Mutations in a minibinder against a Micromonospora endonuclease/exonuclease/phosphatase family protein

Target sequence: MQPPPGREPVVQARAVASFALGYAAGRPLVVAGDLNTEPDAPGFAEFTRAGLVDALAAARPLPTSPADDPREQIDHVLVSPGLTGADAVAPRGTASDHLPVAVTLTLPPA

Starting binder: MSKSKSSTKLRVYALETDGNENWALAVDENGDPPPYRVEAVSGKDGMVFFFEDDNLSAKTRKRVEALVAEFEAAEAAQ

This is the structural model for those sequences.
Amino acid sequence: MQPPPGREPVVQARAVASFALGYAAGRPLVVAGDLNTEPDAPGFAEFTRAGLVDALAAARPLPTSPADDPREQIDHVLVSPGLTGADAVAPRGTASDHLPVAVTLTLPPA
Amino acid sequence: MSKSKSSTKLRVYALETDGNENWALAVDENGDPPPYRVEAVSGKDGMVFFFEDDNLSAKTRKRVEALVAEFEAAEAAQ
Repeated sequence: MQPPPGREPVVQARAVASFALGYAAGRPLVVAGDLNTEPDAPGFAEFTRAGLVDALAAARPLPTSPADDPREQIDHVLVSPGLTGADAVAPRGTASDHLPVAVTLTLPPA
Repeated sequence: MSKSKSSTKLRVYALETDGNENWALAVDENGDPPPYRVEAVSGKDGMVFFFEDDNLSAKTRKRVEALVAEFEAAEAAQ
């Protein structure tokens, strides 16, 4: 994500999704952190098109940035199919420029 | 008896530390380490991890656990 703002967020998201799914090789996968894309933006859609599921969906809107006046939803937890998320929160705090995200995942049977 | 399969839920914390590093920590419903290992792959654009192996160093894990404790305290206050 080092390119200037506005440069191909879709291309960056596609690269991250491809890397993550390839690395997982069919194992349960969680992709978490600052993905720098809103849920309604094309970059986010690349993750879900690749087959990742939005574990935060039921709690949205869930803004995380900036931490002192949360307006942007750019921190996410995306999971492989078969995992589901519930009880997601972004507690107020001062540990970071972004609020943390917590979510309860139900894992598929082994 | 299938005691080892009783925990099918994890609480996952996604957080950004100083220096823009992304970390994740997973604990079971009691706040204990999960029955599965968690593998984390840190990166600039996000964190990738799996429930097979734990690659966090002891120092990094301790730092993340301290941050999670702060988040839990803040969550309880809200």

All structures and binding effects here were predicted from computer models of the interface, not measured.

1. The first mutant had leucine in place of binder Phe49, a fourth-strand residue whose backbone hydrogen-bonded to target Val30. Predicted binding was essentially unchanged, and the starting design was kept. Leucine preserved the bond and packed against Val30, suggesting that the aromatic ring was dispensable.

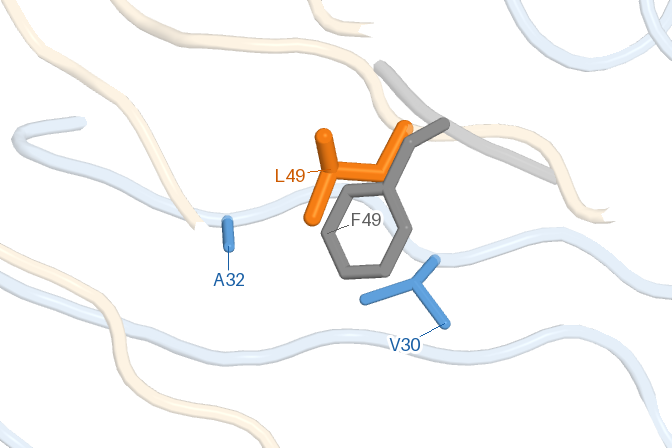
Leucine in place of binder Phe49 near target Val30 and Ala32, with the old side chain gray, the new one orange and target residues blue. The close-ups each come from a single predicted structure, whose polar contacts are dashed; the text counts only contacts that most of the models share.

2. This mutant put leucine in place of binder Ala14, glycine in place of Asn20 and serine in place of Phe49. Ala14, in the first strand, paired with the backbone of target Val101, Phe49 paired with Val30, and Asn20 had no steady contact. The combination was predicted to strengthen binding and became the best design so far. Leu14 kept its pairing and reached target Gly33 and Asp75, while Ser49 lost the Val30 bond. The binder also shifted, bringing its Val41 against target Val16 and Val31, so the gain could not be assigned to one mutation.

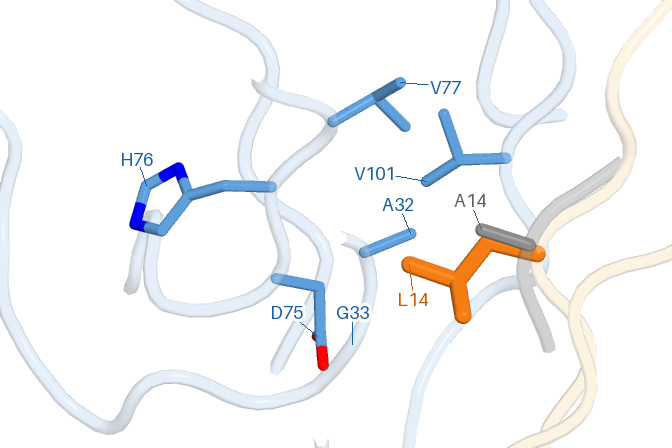
Leucine in place of binder Ala14, with target Gly33, Asp75 and Val101.

3. The binder's first strand received phenylalanine in place of Leu10, leucine in place of Arg11 and alanine in place of Val12. Leu10 and Val12 paired with target Leu105 and Val103, and Arg11 hydrogen-bonded to target Thr104 and the Asp87 backbone. Predicted binding was sharply reduced, and the mutant was dropped. No reliable complex emerged, perhaps because the strand lost both arginine's polar bonds and its hydrophobic fit.

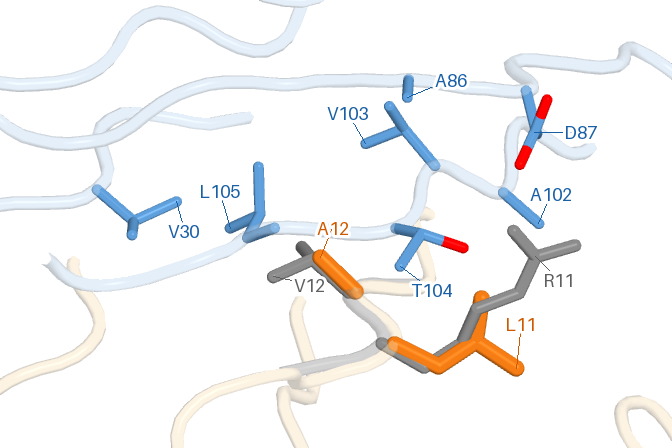
Alanine in place of binder Val12 and leucine in place of Arg11, with target Asp87, Val103, Thr104 and Leu105.

4. Leucine went in place of Ala74, a binder helix residue that only grazed target Pro91 and Arg92. This was expected to help, and it was carried forward. Leu74 packed against target Pro91, Gly93 and Pro100, while binder Leu14 gained contacts with target Ala32, Val77 and Val101. The longer nonpolar side chain probably covered a proline-rich surface that alanine could hardly reach.

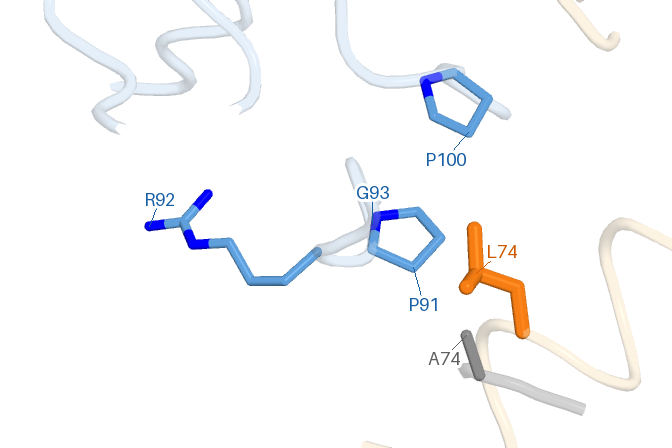
Leucine in place of binder Ala74, with target Pro91, Arg92, Gly93 and Pro100.

5. At the start of the binder's fourth strand, the mutations were glycine in place of Lys44, isoleucine in place of Asp45 and phenylalanine in place of Gly46. Lys44 brushed target Asp34, and the others had no lasting contact. Predicted binding improved, making this the best design so far. The backbones of binder Gly44, Phe46 and Val48 now bonded to target Asp34, Ala32 and Val30, respectively, and Ile45 packed against target Leu35. More extensive strand pairing was the likely benefit, although no mutation was tested separately.

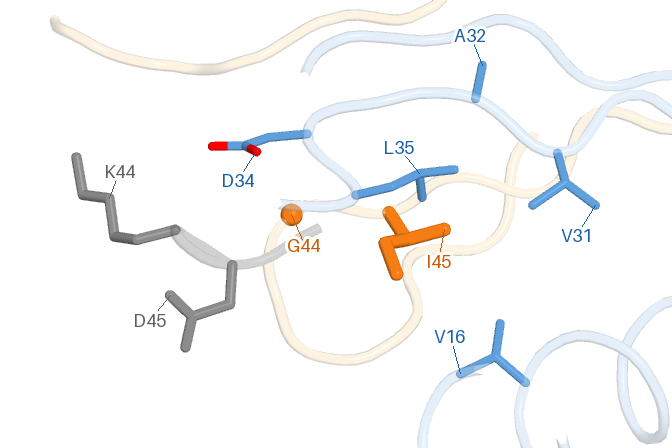
Isoleucine in place of binder Asp45 and glycine in place of Lys44, with the old binder laid onto the new pose near target Asp34 and Leu35.

6. Next came lysine in place of binder Thr8 and leucine in place of Val48. Thr8 paired with target Leu107, while Val48 paired with and packed against target Val30. The pair was predicted to strengthen binding and was retained. Both backbone bonds survived, though Leu48 no longer packed on Val30. The new contacts lay elsewhere, with binder Val41 on target Phe19 and binder Phe50 and Phe51 on target Pro28, so the benefit may have been indirect.

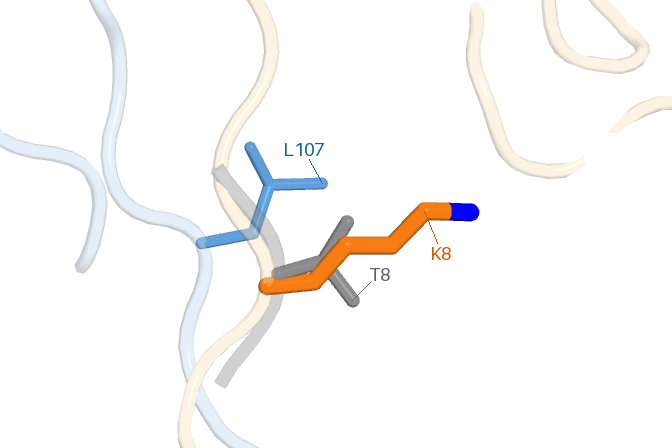
Lysine in place of binder Thr8, beside target Leu107.

7. This mutant carried arginine in place of binder Asp32, phenylalanine in place of Tyr36 and leucine in place of Asp54, all loop residues with no steady hold on the target. It was expected to hurt binding and was set aside. The replacements made no steady contacts either, but binder Phe50 lost target Val30 and Phe51 lost Pro28, possibly through a change in loop shape.

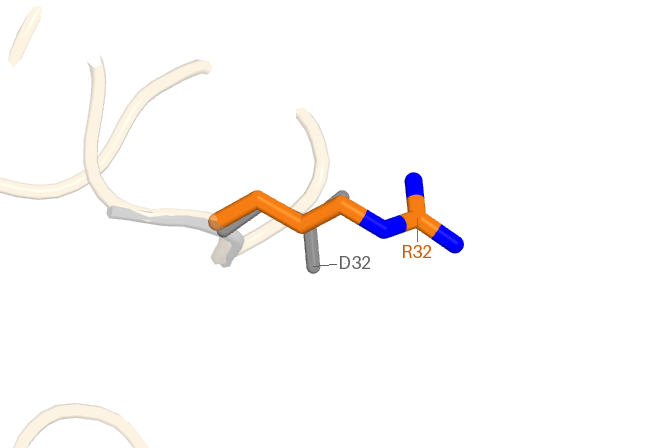
Arginine in place of binder Asp32, with no target residue close enough to draw.

8. Leucine in place of binder Asp54 was next combined with methionine in place of Pro35, another loop residue away from the interface. Predicted binding fell, so neither was kept. Both positions stayed out of contact, while binder Met47 lost target Leu29 and Phe51 lost Pro28. Removing a rigid proline and a surface charge may have unsettled the loops, but the contacts gave no direct explanation.

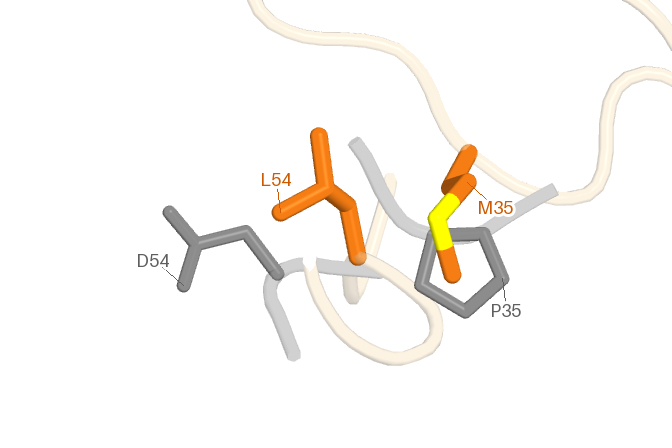
Methionine in place of binder Pro35 and leucine in place of Asp54, with no target residue nearby.

9. The binder received proline in place of Ser7, phenylalanine in place of Tyr36 and aspartate in place of Glu39. Ser7 lightly touched target Thr106 and Leu107, and the other two by now had no steady partner. The mutant was predicted to weaken binding and was not adopted. Pro7 only skimmed Leu107, while Asp39 hydrogen-bonded to target Tyr23. That bond apparently did not offset the packing lost by binder Met47, Phe50 and Phe51 along target Pro28 to Val30.

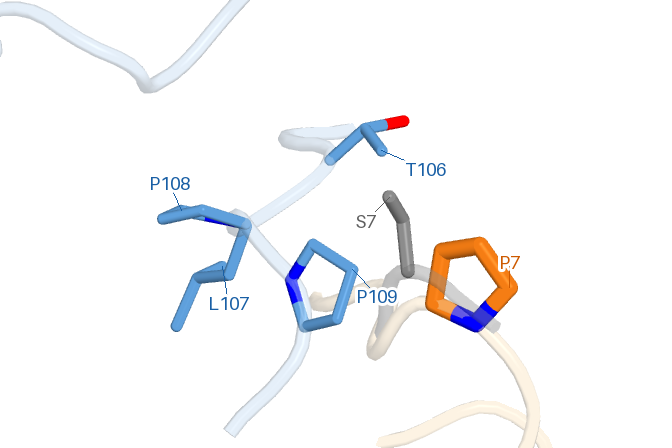
Proline in place of binder Ser7, with target Thr106 through Pro109.

10. This mutant had valine in place of binder Arg11, isoleucine in place of Leu48 and phenylalanine in place of Leu74. Arg11 bonded to target Asp87 and Thr104, Leu48 paired with Val30, and Leu74 covered Pro91 to Gly93. Predicted binding was greatly reduced, and the best design so far stood. Ile48 kept its pairing, but Val11 made only glancing contact, and Phe74 traded target Arg92 and Gly93 for Pro100. Losing arginine's reach and hydrogen bonds was a plausible cause, though not an isolated one.

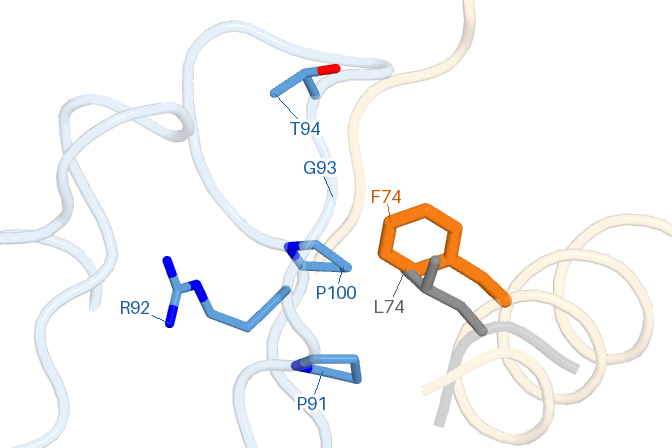
Phenylalanine in place of binder Leu74, with target Pro91 through Thr94 and Pro100.

11. The mutations were glutamate in place of binder Tyr13, tryptophan in place of Leu48 and asparagine in place of Gln78. Tyr13 rested on target Ala102, Leu48 paired with Val30, and Gln78 packed on Pro91 and bonded to the Arg92 backbone. They were expected to hurt badly and were discarded. The model found no dependable binding arrangement. A charge against a nonpolar patch, a bulky ring on the paired strand or a shortened amide could each have contributed.

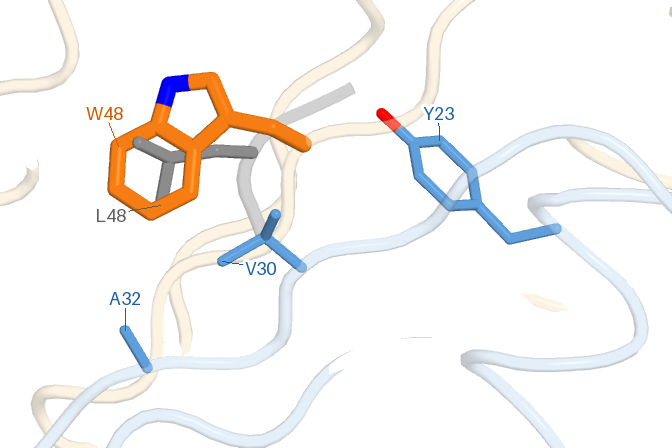
Tryptophan in place of binder Leu48, with target Tyr23, Val30 and Ala32.

12. Here the binder had phenylalanine in place of Val12, asparagine in place of Ser42 and lysine in place of Gly44. Val12 paired with target Val103 and touched Leu105, Ser42 hydrogen-bonded to Gln12, and Gly44 paired with Asp34. Predicted binding stayed about level, and nothing was carried forward. Phe12 additionally reached target Val30, Ala32 and Val77, and Lys44 kept the pairing, but Asn42 lost its bond and binder Leu14 lost target Val77. Gains and losses may have cancelled.

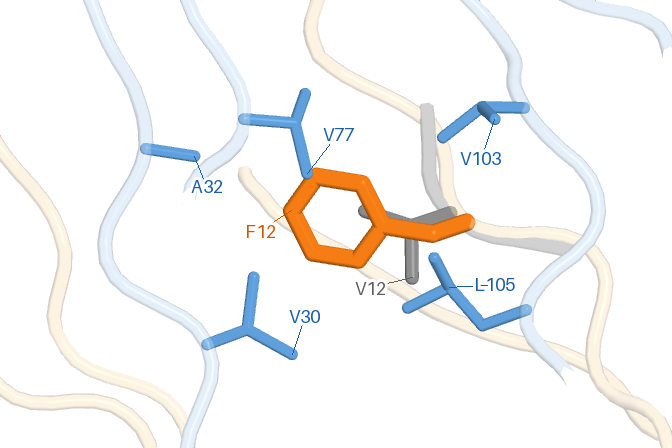
Phenylalanine in place of binder Val12, with target Val30, Ala32, Val77, Val103 and Leu105.

13. This mutant placed tyrosine in place of binder Lys8, leucine in place of Lys9 and phenylalanine in place of Glu75. The lysines contacted target Leu107 and Thor104's side of the paired strand, and Glu75 touched target Val89. The set was predicted to weaken binding severely and was rejected. Tyr8 kept the backbone bond to Leu107, Leu9 moved to Thr106, and Phe75 spread onto target Pro91 and Ala102. Binder Arg11 lost both Ala102 and its Asp87 bond, suggesting that the new ring might have crowded it out.

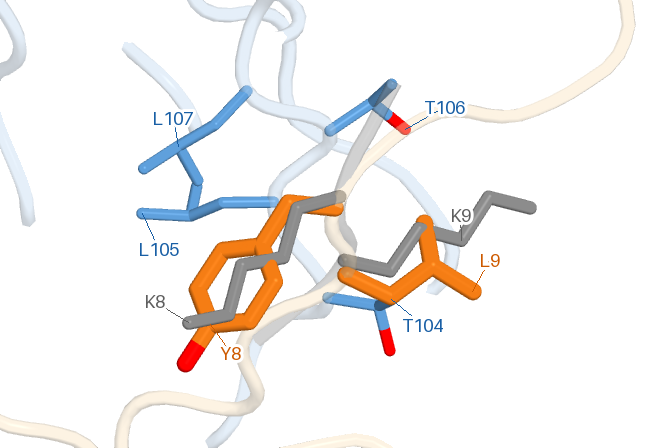
Tyrosine in place of binder Lys8 and leucine in place of Lys9, with target Thr104 through Leu107.

14. Phenylalanine in place of binder Tyr36, which had no steady target contact, was then tried alone. Predicted binding was reduced, and tyrosine stayed. Phe36 made no steady contact either, and binder Phe51 again lost target Pro28. The hydroxyl may have supported the binder's own structure, and its removal could account for some of the decline in mutants 7 and 9.

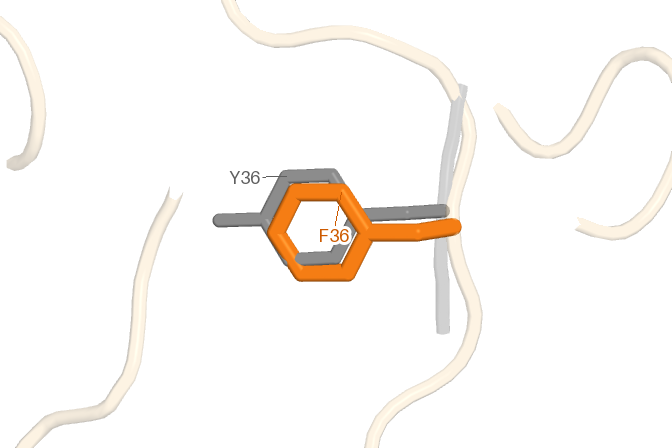
Phenylalanine in place of binder Tyr36, with no target residue in range.

15. Valine went in place of binder Leu14, which paired with target Val101 and packed on Ala32, Gly33 and Val77. Predicted binding hardly changed, and leucine remained. Val14 kept the pairing and the Gly33 contact, so leucine's extra reach appeared to matter little.

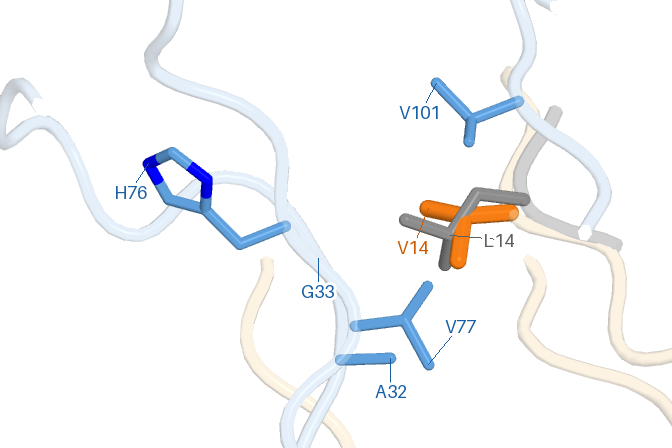
Valine in place of binder Leu14, with target Ala32, Gly33, Val77 and Val101.

16. The binder was given glycine in place of Arg11, tryptophan in place of Leu14 and valine in place of Ser49. Arg11 bonded to target Asp87 and Thr104, Leu14 sat against Ala32, Gly33 and Val77, and Ser49 just brushed Tyr23, Pro28 and Leu29. A steep drop in binding was predicted, and the mutant was abandoned. No convincing complex formed. Glycine removed arginine's bonds and favors strands poorly, while tryptophan may have been too large for its site.

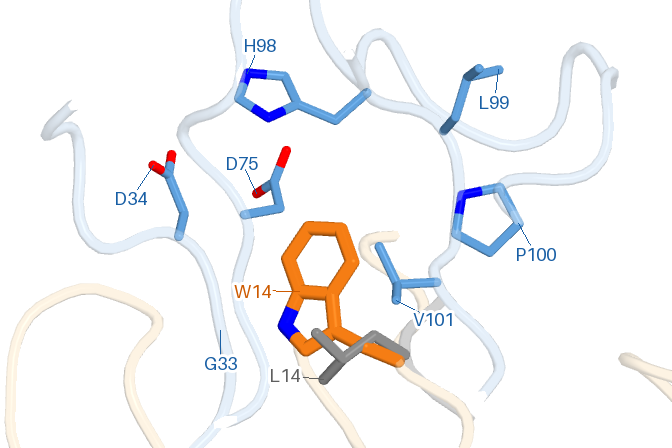
Tryptophan in place of binder Leu14, with target Gly33, Asp34, Asp75 and Val101.

17. This mutant combined tryptophan in place of binder Tyr13, glutamine in place of Arg37 and leucine in place of Phe50. Tyr13 touched target Ala102, Arg37 grazed Tyr23, and Phe50 lay on Pro28 and Val30. It was expected to hurt considerably and was not kept. Gln37 still only grazed Tyr23, and Leu50 added contacts, including a backbone bond to Pro28. Trp13 reached target Pro91, however, while binder Phe71 lost target Val89, Pro91 and Val101, so the larger ring may have displaced the binder's helix.

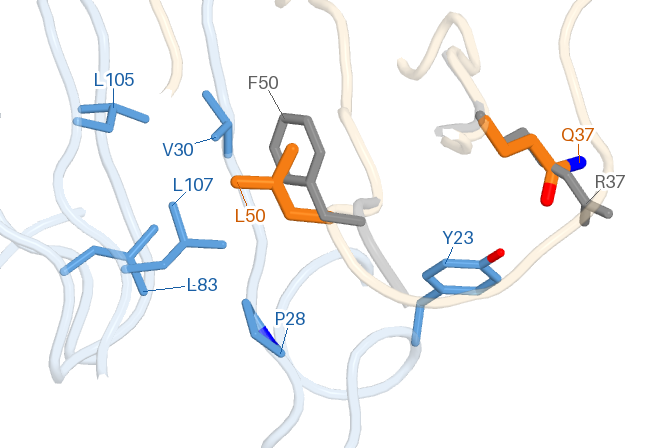
Leucine in place of binder Phe50 and glutamine in place of Arg37, with target Tyr23, Pro28, Val30 and Leu107.

18. The binder received leucine in place of Lys8, leucine in place of Phe50 and phenylalanine in place of Glu52. Lys8 paired with target Leu107, Phe50 covered Pro28 and Val30, and Glu52 hydrogen-bonded to Tyr23. Predicted binding declined, and the mutations were dropped. Leu8 added packing on Leu107, Leu50 bonded to Pro28 but left Val30, and Phe52 packed on target Tyr23 and Arg27. The added nonpolar contact apparently did not make up for losing the glutamate's bond and the ring at position 50.

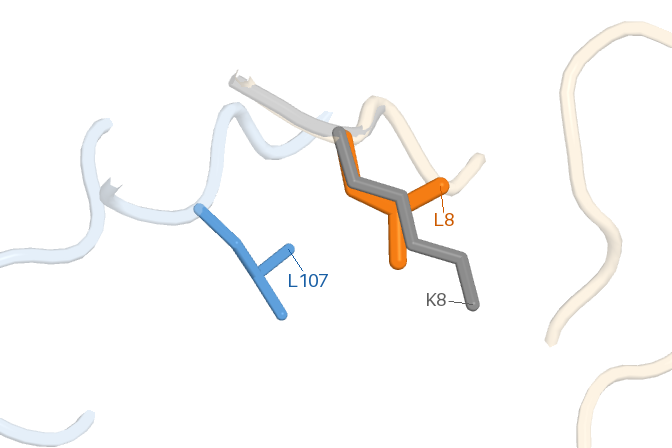
Leucine in place of binder Lys8, beside target Leu107.

The best design overall was mutant 6, which accumulated the mutations of mutants 2, 4, 5 and 6. Its predicted binding was far stronger than that of the starting design, and its interface was modelled with confidence.

Final binder: MSKSKSSKKLRVYLLETDGGENWALAVDENGDPPPYRVEAVSGGIFMLSFFEDDNLSAKTRKRVEALVAEFEALEAAQ

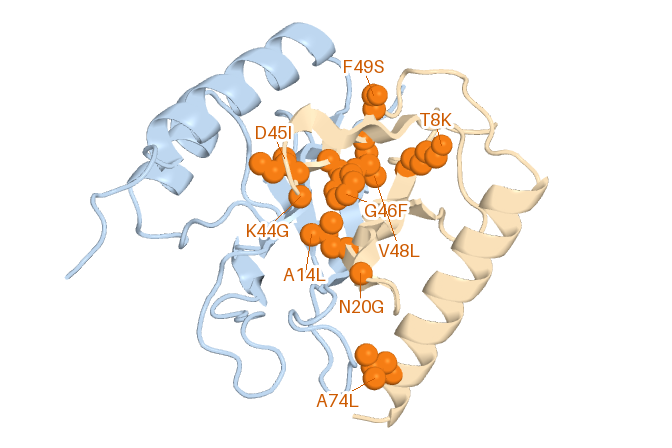
The whole final complex, with the target pale blue, the binder pale orange and side chains that differ from the start as orange spheres.

The predictions favored a binder that paired with two target strands: binder residues 8 to 14 along target Leu107 to Val101, and residues 44 to 48 along target Asp34 to Val30. On the first of these binder strands, they favored arginine at 11 to reach target Asp87 and Thr104, tyrosine at 13, and nonpolar side chains at 10, 12 and 14. Valine or leucine served at 14, and position 12 appeared to have room for phenylalanine. Position 44 paired as either glycine or lysine.

Around these strands, the predictions favored hydrophobic cover. Binder Val41, Ile45, Met47 and Phe51 lay against the target helix bearing Val16, Phe19 and Tyr23, and Phe50 covered target Pro28 and Val30. Binder Phe71 and Leu74 covered the surface around target Pro91, with leucine in place of Ala74 the only gain traced to a single mutation.

The predictions argued against replacing binder Arg11 or Tyr13, putting tryptophan at 14 or 48, and exchanging charged residues at the interface's edge for hydrophobic ones, though all of these were tested only in combinations. They also favored keeping binder Tyr36, whose replacement alone reduced predicted binding even though it made no steady contact with the target.